# Fitting a two-helix minibinder to an NHLP leader peptide domain

A lone tryptophan sits at one edge of this binding site, which mixes nonpolar side chains with acidic and polar ones. The target is an NHLP leader peptide domain-containing protein from Actinoplanes, possibly a single domain of it, and the binder is a 67-residue miniprotein with two helices. All structures and binding outcomes here are computed predictions, and none comes from an experiment.

Target sequence: MSAEETDFSEFDRAYQGLLAKVWGDDAALAALLADPKQFAVEAGLPVDPAATVTVDRSQPEELLTRTEILQAFHGTPGTHVLRVPEHAPIDLSELTDEDLELIAAGINVNINLYQAK

Starting binder: RRRRRRRIEILERIIRVARRVAAEIEREMRRGRRLSRRRRRRLWFRHFNLEILILLALQAIRALRRA

Folding the sequences together gives this model.
Amino acid sequence: MSAEETDFSEFDRAYQGLLAKVWGDDAALAALLADPKQFAVEAGLPVDPAATVTVDRSQPEELLTRTEILQAFHGTPGTHVLRVPEHAPIDLSELTDEDLELIAAGINVNINLYQAK
Amino acid sequence: RRRRRRRIEILERIIRVARRVAAEIEREMRRGRRLSRRRRRRLWFRHFNLEILILLALQAIRALRRA
């Protein structure tokens, strides 16, 4: 719990960046699945050198939370589990120009891309 | 073709605004060592959504330019 109570950490940035990269680039996803430990280290995650790294591709019904990410990553000594759902929360190619304009207009407030529409 | 260019312009606008808001959230979180746990979680989640949006928008632009 102490890591969760600190400021926005390098872990948060690294993990958020990993998810965004993997969902935005099929080659990045392939690299992650081929060698999760190396990918996580290169992303800047604090991987224990002696630990294994595995990937959990399951899709949660609700938005993936920071607590779920931390529990998977730090919850078992000797193993880091990367929660990387199969699908990004939204596919922008499925949205109309009008939908995209609404997103652009709303970013300066609270945008929650994971909410059902 | 005109529709594709308009869509790219909208996506580029999304990226610019999302980057600005994400940077503002990062600054607030670094300065806000006295933030409540609930507020810190909300800021983290909002920042996460913005980073995802940026990368997906970049991917969409690349796909449109390829077509």
């Amino acid at each position: 719990m102490s890591a969760e109570e600190t400021d926005f950490s390098e872990f948060d940035r690294a993990y958020q960046g990993l998810l965004a990269k993997v969902w935005g680039d099929d080659a990045a996803l392939a690299a992650l699945l081929a060698d999760p430990k190396q990918f996580a280290v290169e992303a800047g995650l604090p991987v224990d050198p002696a630990a294994t790294v595995t990937v959990d591709r399951s899709q949660p019904e609700e938005l993936l939370t920071r607590t779920e990410i931390l529990q998977a990553f730090h919850g078992t000594p000797g193993t880091h589990v990367l929660r990387v759902p199969e699908h990004a929360p939204i596919d922008l190619s499925e949205l109309t120009d009008e939908d995209l304009e609404l997103i652009a207009a709303g970013i300066n407030v609270n945008i929650n891309l994971y909410q059902a529409k | 073709r005109r529709r594709r260019r308009r869509r790219i312009e909208i996506l580029e606008r999304i990226i610019r605004v999302a980057r600005r808001v994400a940077a503002e959230i990062e600054r607030e979180m670094r300065r806000g060592r006295r933030l409540s746990r609930r507020r810190r979680r909300r800021l983290w989640f909002r920042h996460f959504n913005l980073e995802i949006l940026i990368l997906l928008a970049l991917q969409a632009i690349r796909a449109l330019r390829r077509a």

Every edit is to the binder. Each step is made on the running best, initially the starting design, and compared with it.

## 1. R7K

Problem: Binder R7, in the first helix, forms a salt bridge with target D97, hydrogen-bonds to the backbone of L92 and L95, and rests on L100. What happens with lysine?

Solution: Predicted binding is about the same, and the edit is not kept. The binder shifts, and K7 retains every partner but L92. Lysine also offers a positive charge on a long stem, which probably explains the even trade.

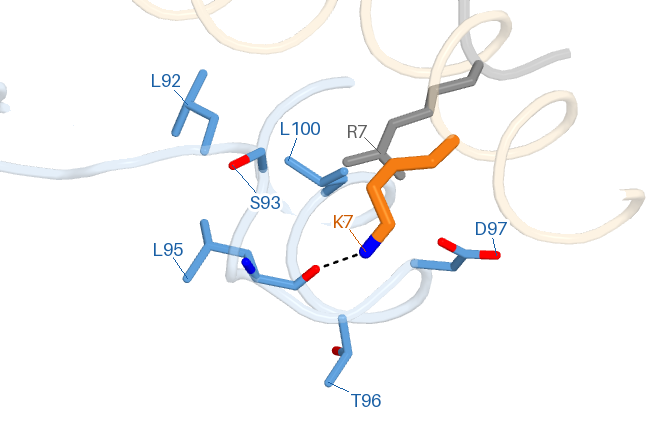
R7K near target L92, L95, D97 and L100, with the old side chain in gray, the new one in orange and target residues in blue. Here and below, any dashes link polar atoms that lie close in one sampled model; only those that persist from model to model count as bonds in the text.

## 2. Q59L

Problem: Binder Q59, in the second helix, lies against target G24. How does leucine compare?

Solution: The design ranks level with the running best, which stays. L59 meets the target's tryptophan, W23, a natural partner for a nonpolar side chain. The binder also moves and loses hydrogen bonds from its R7 and W44, which may cancel any benefit.

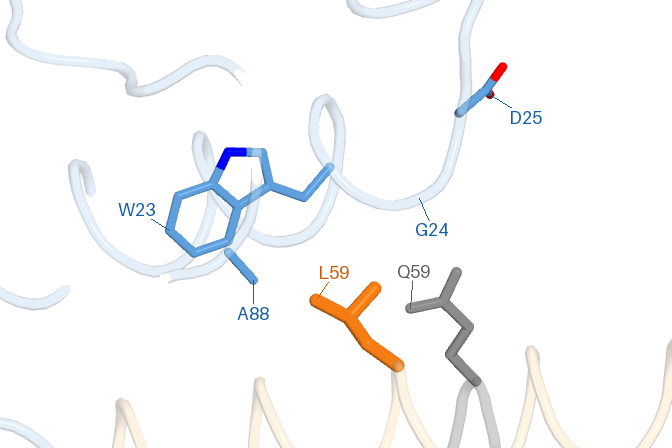
Q59L beside target W23 and G24.

## 3. E24A

Problem: Binder E24, in the first helix, makes no lasting contact with the target. Does alanine change anything?

Solution: The edit is expected neither to help nor to hurt, and is dropped. A24 is also out of reach of the target, so the position probably has little say in the interface.

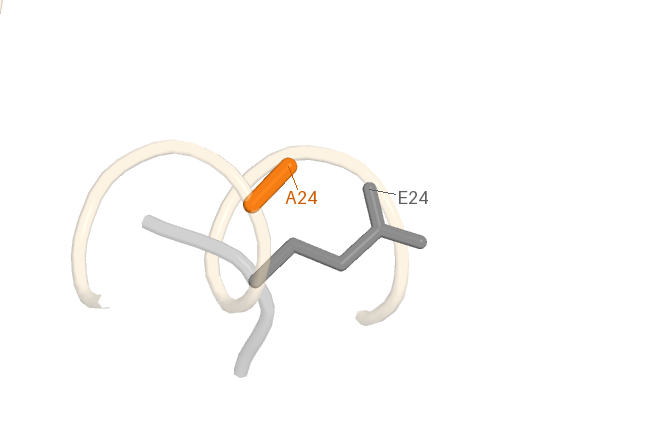
E24A, with no target residue near enough to draw.

## 4. I14E

Problem: Binder I14, in the first helix, nestles against target L100, I103 and A104. What does glutamate do here?

Solution: Predicted binding is weaker, and I14 stays. The variant has no reliably modelled placement, so its contacts cannot be read. The likely cost is pressing a charge onto a nonpolar patch, with acidic target E101 nearby.

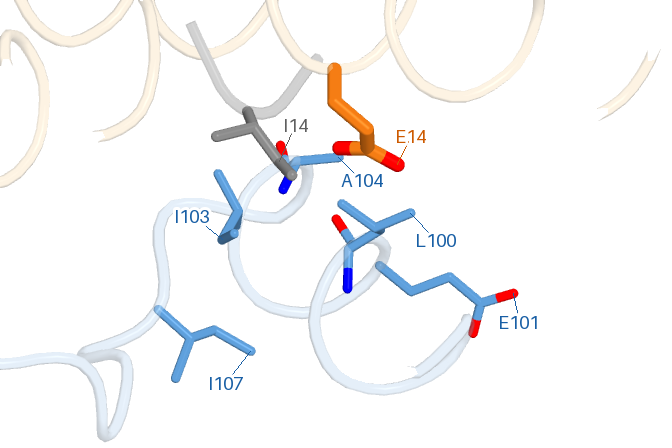
I14E among target L100, E101, I103 and A104.

## 5. R7K + W44I

Problem: Binder R7 links to target L92, L95, D97 and L100. Binder W44, in the second helix, touches target F8, D12, Q16 and R66, with hydrogen bonds to D12 and Q16. How do lysine and isoleucine fare together?

Solution: The pair ranks better and becomes the running best. The binder repositions, with K7 holding target L95, D97 and L100 and adding S93. I44 meets target E5, F8 and R66, while binder F48 gains D12 and Y15. Removing the bulky ring may let F48 settle differently. R7K alone was neutral, so W44I seems to be involved, though perhaps not by itself.

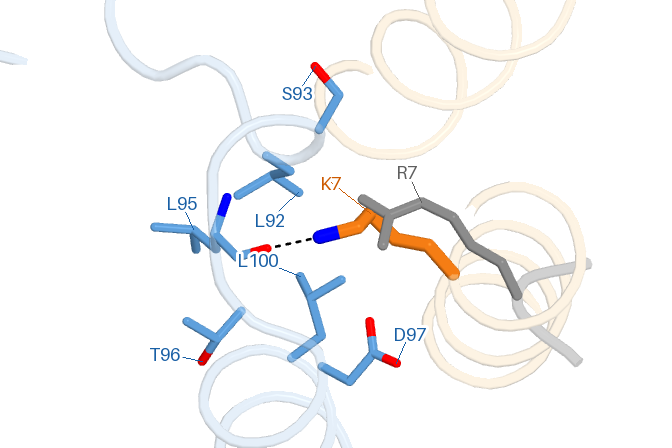
The R7K edit of this pair, near target S93, L95, D97 and L100.

## 6. K7R

Problem: Binder K7 touches target S93 and L100 and bonds to D97 and the L95 backbone. What if arginine returns while I44 remains?

Solution: Predicted binding is far weaker, so K7 stays. No trustworthy arrangement of the complex emerges. This variant is the starting design with W44I alone, so the gain in step 5 appears to need both edits. Arginine's broader tip may fit the original placement but not the one adopted with I44.

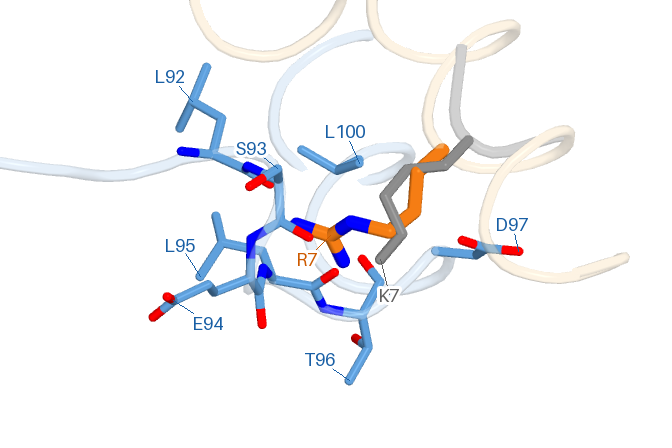
K7R laid onto the earlier design's pose, near target S93, L95, D97 and L100.

## 7. R6H

Problem: Binder R6, early in the first helix, leans on target D97. What follows from histidine?

Solution: The ranking holds steady, and R6 is retained. H6 only grazes D97. Since a shorter, mostly uncharged side chain does as well, this contact probably contributes little.

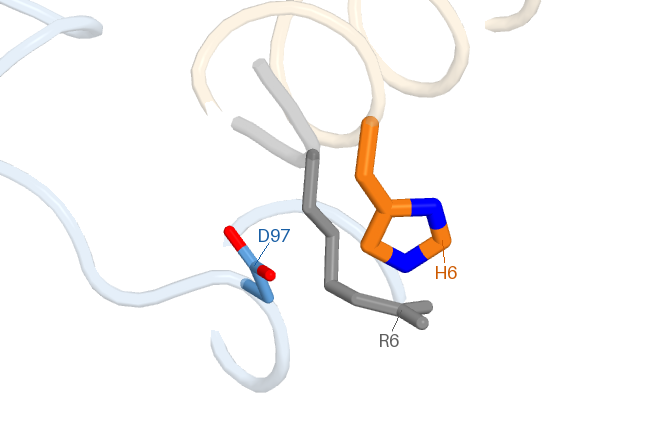
R6H beside target D97.

## 8. I10V + L50R

Problem: Binder I10 touches target D97, L100 and E101, and binder L50, in the second helix, touches I107. What is the effect of valine and arginine?

Solution: Together they are expected to hurt, and neither is kept. V10 loses D97, and R50 trades I107 for a hydrogen bond to the backbone of target V109. The binder shifts, and its K7 loses the salt bridge to D97. Reduced nonpolar contact and that broken bridge are plausible causes, but the two edits cannot be separated.

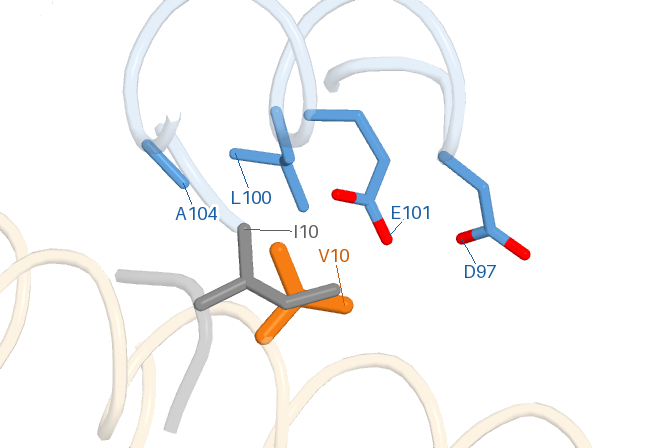
I10V near target D97, L100 and E101.

## 9. I52M

Problem: In the running best, binder I52, midway along the second helix, contacts target L63. How does methionine perform?

Solution: Predicted binding is much stronger, making this the new running best. M52 reaches target Q16 and L19, and binder F48 gains a backbone hydrogen bond with Q16. Isoleucine branches right next to the backbone, whereas methionine is slender and flexible there, which likely eases its fit against this target helix.

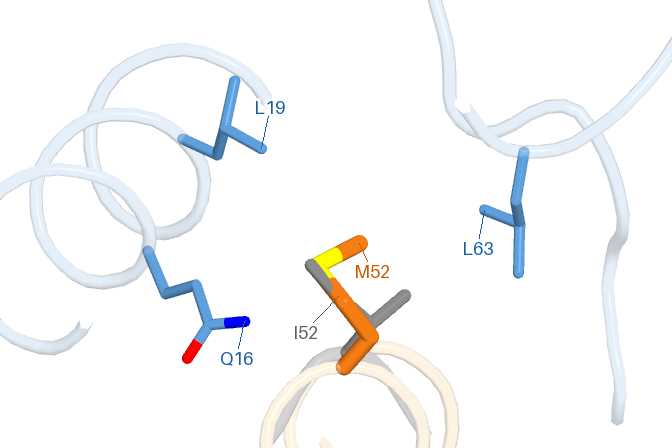
I52M among target Q16, L19 and L63.

## 10. M52L + Q59L

Problem: Binder M52 lies against target Q16 and L19, while binder Q59 skims A20, W23 and G24. What comes of leucine at both?

Solution: The design ranks about the same and is not carried forward. L52 touches target Q16 and L63, L59 meets W23, and binder F48 loses its hydrogen bond with Q16. Leucine also lacks a branch next to the backbone and may be acceptable at 52, although the two edits could be offsetting each other.

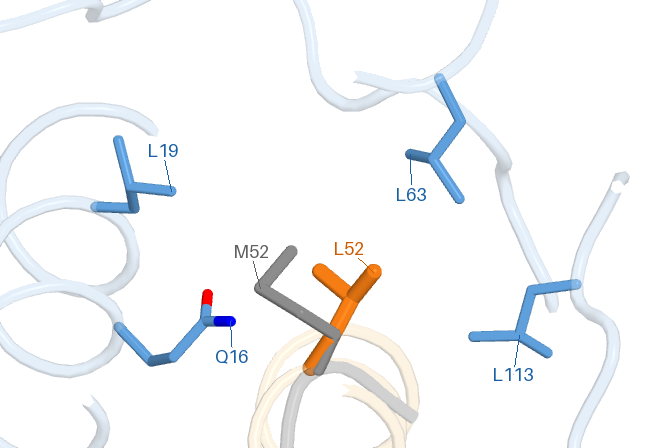
M52L near target Q16, L19 and L63.

## 11. F45W + L53A

Problem: In the second helix, binder F45 just brushes target T67, and binder L53 sits against I103 and I107. What do tryptophan and alanine bring?

Solution: This pair ranks worse and is discarded. Neither W45 nor A53 keeps a stable hold on the target. Alanine probably leaves a gap over the two isoleucines, but the larger ring at 45 may share the blame.

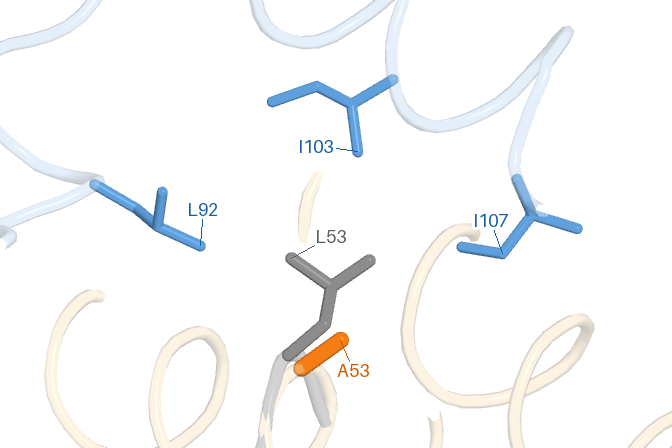
L53A near target L92, I103 and I107.

## 12. M29L

Problem: Binder M29, late in the first helix, has only a glancing contact with target E5. Does leucine make a difference?

Solution: Predicted binding is essentially unchanged, so M29 stays. L29 rests on target F8, as methionine did in the starting design. Either nonpolar side chain seems able to serve here.

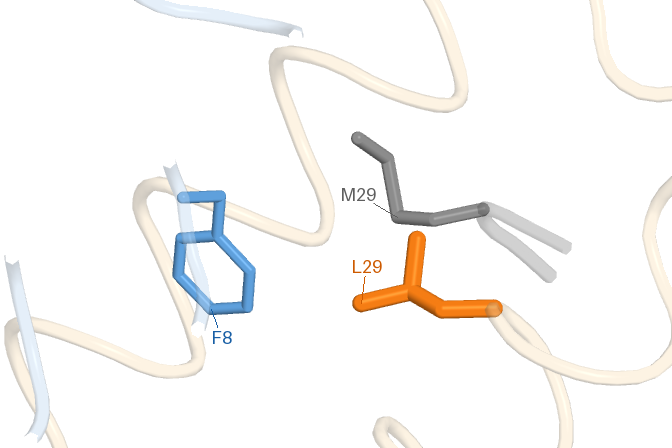
M29L beside target F8.

## 13. F45E

Problem: Binder F45 still makes only faint contact with target T67. How does glutamate fare?

Solution: The edit is expected to help and joins the running best. E45 lies loosely by target R66 and T67, without a modelled salt bridge. Elsewhere, binder M29, L55 and L56 gain contacts with target F8, Q16 and L63, respectively. An acid may suit the neighborhood of R66 better than an underused aromatic ring, though its own contacts do not explain the gain.

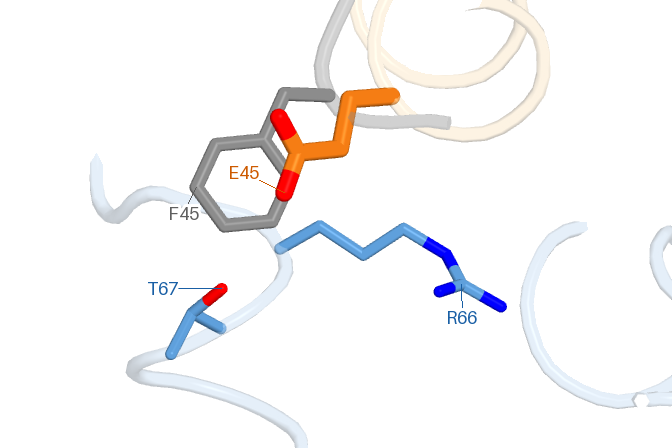
F45E near target R66 and T67.

## 14. R41N + L56V

Problem: In the second helix, binder R41 has no persistent target partner, while binder L56 touches target L63 and L92. What happens with asparagine and valine?

Solution: The design ranks far worse, and both edits are dropped. N41 remains clear of the target. V56 keeps both leucines and adds target A88, while binder M52 loses a contact with L63. These contacts hardly account for the drop. Both new residues favor helices less than the old ones, so either could contribute.

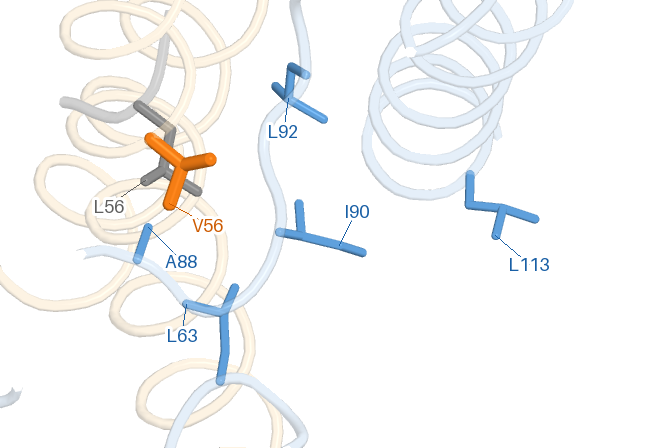
L56V among target L63, A88 and L92.

## 15. L56I

Problem: Binder L56 sits against target L63 and L92. How does its isomer, isoleucine, compare?

Solution: Predicted binding is weaker, and L56 remains. I56 touches the same target residues as valine did, L63, A88 and L92, so no lost partner explains the result. Isoleucine and valine both branch next to the backbone, suggesting that this shape suits the position less well than leucine's.

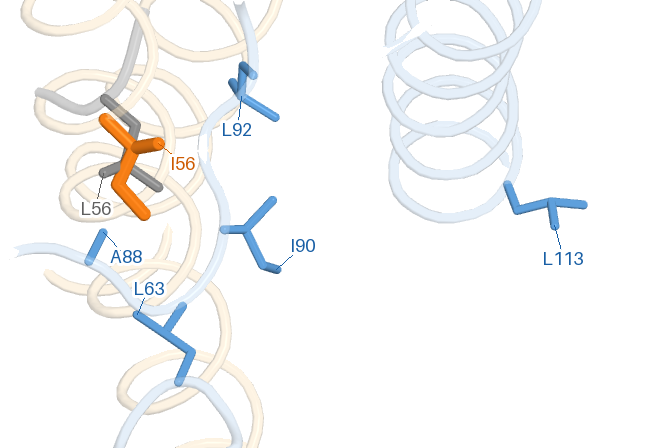
L56I among target L63, A88 and L92.

## 16. E51G + Q59L

Problem: Binder E51, in the second helix, lightly touches target Q16, and binder Q59 now lies against W23. What do glycine and leucine do together?

Solution: The pair ranks better and becomes the running best. G51 stays marginally in contact with target Q16, L59 rests on W23, and binder L55 moves from Q16 to L19. Removing the glutamate may make room for closer nonpolar packing. Q59L brought no gain in steps 2 and 10, but those were different designs and E51G is never tried alone, so neither edit can claim the credit.

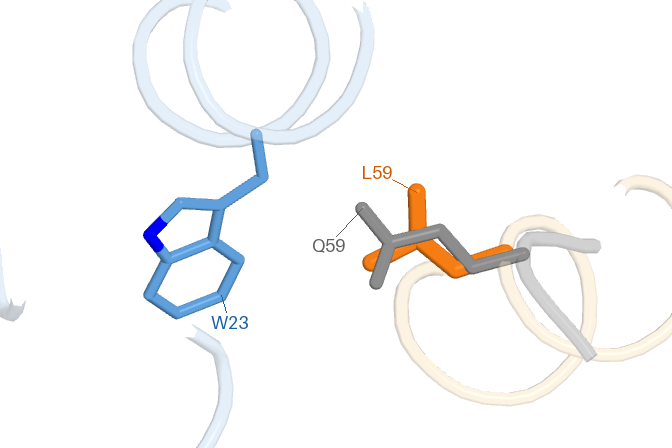
Q59L beside target W23.

## What this target wants from a binder

The overall best design carries R7K + W44I + F45E + E51G + I52M + Q59L. It ranks far better than the start, and its interface is predicted with confidence.

Final binder: RRRRRRKIEILERIIRVARRVAAEIEREMRRGRRLSRRRRRRLIERHFNLGMLILLALLAIRALRRA

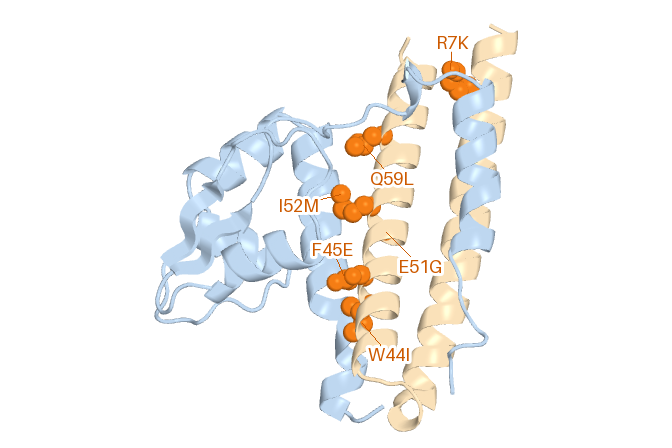
The final complex, with the target in pale blue, the binder in pale orange and side chains that differ from the start as orange spheres.

Along the binder's first helix, the predictions favor a nonpolar stripe, with I10, L11, I14, V17 and V21 covering target L92, L100, I103, A104 and I107. Positive side chains flank it, including K7 at target D97 and R13 at E101. Lysine at 7 and isoleucine at 44 are favored as a pair.

On the second helix, binder I44 and F48 cover the region around target F8, Y15 and R66. The predictions favor methionine, or possibly leucine, at 52 against target Q16, leucine at 56 against L63 and L92, and glutamate over phenylalanine at 45. Binder L53 covers target I103 and I107, while L55 and L59 meet W23. The gain with L59 appears only alongside G51.

The changes to avoid, on these predictions, are an acid at binder position 14, arginine at 7 alongside I44, and side chains that branch next to the backbone at 52 or 56. Shrinking I10 or L53 and charging L50 are also suspect, though each is tried only with another edit. Positions 6, 24 and 29 tolerate the substitutions tried.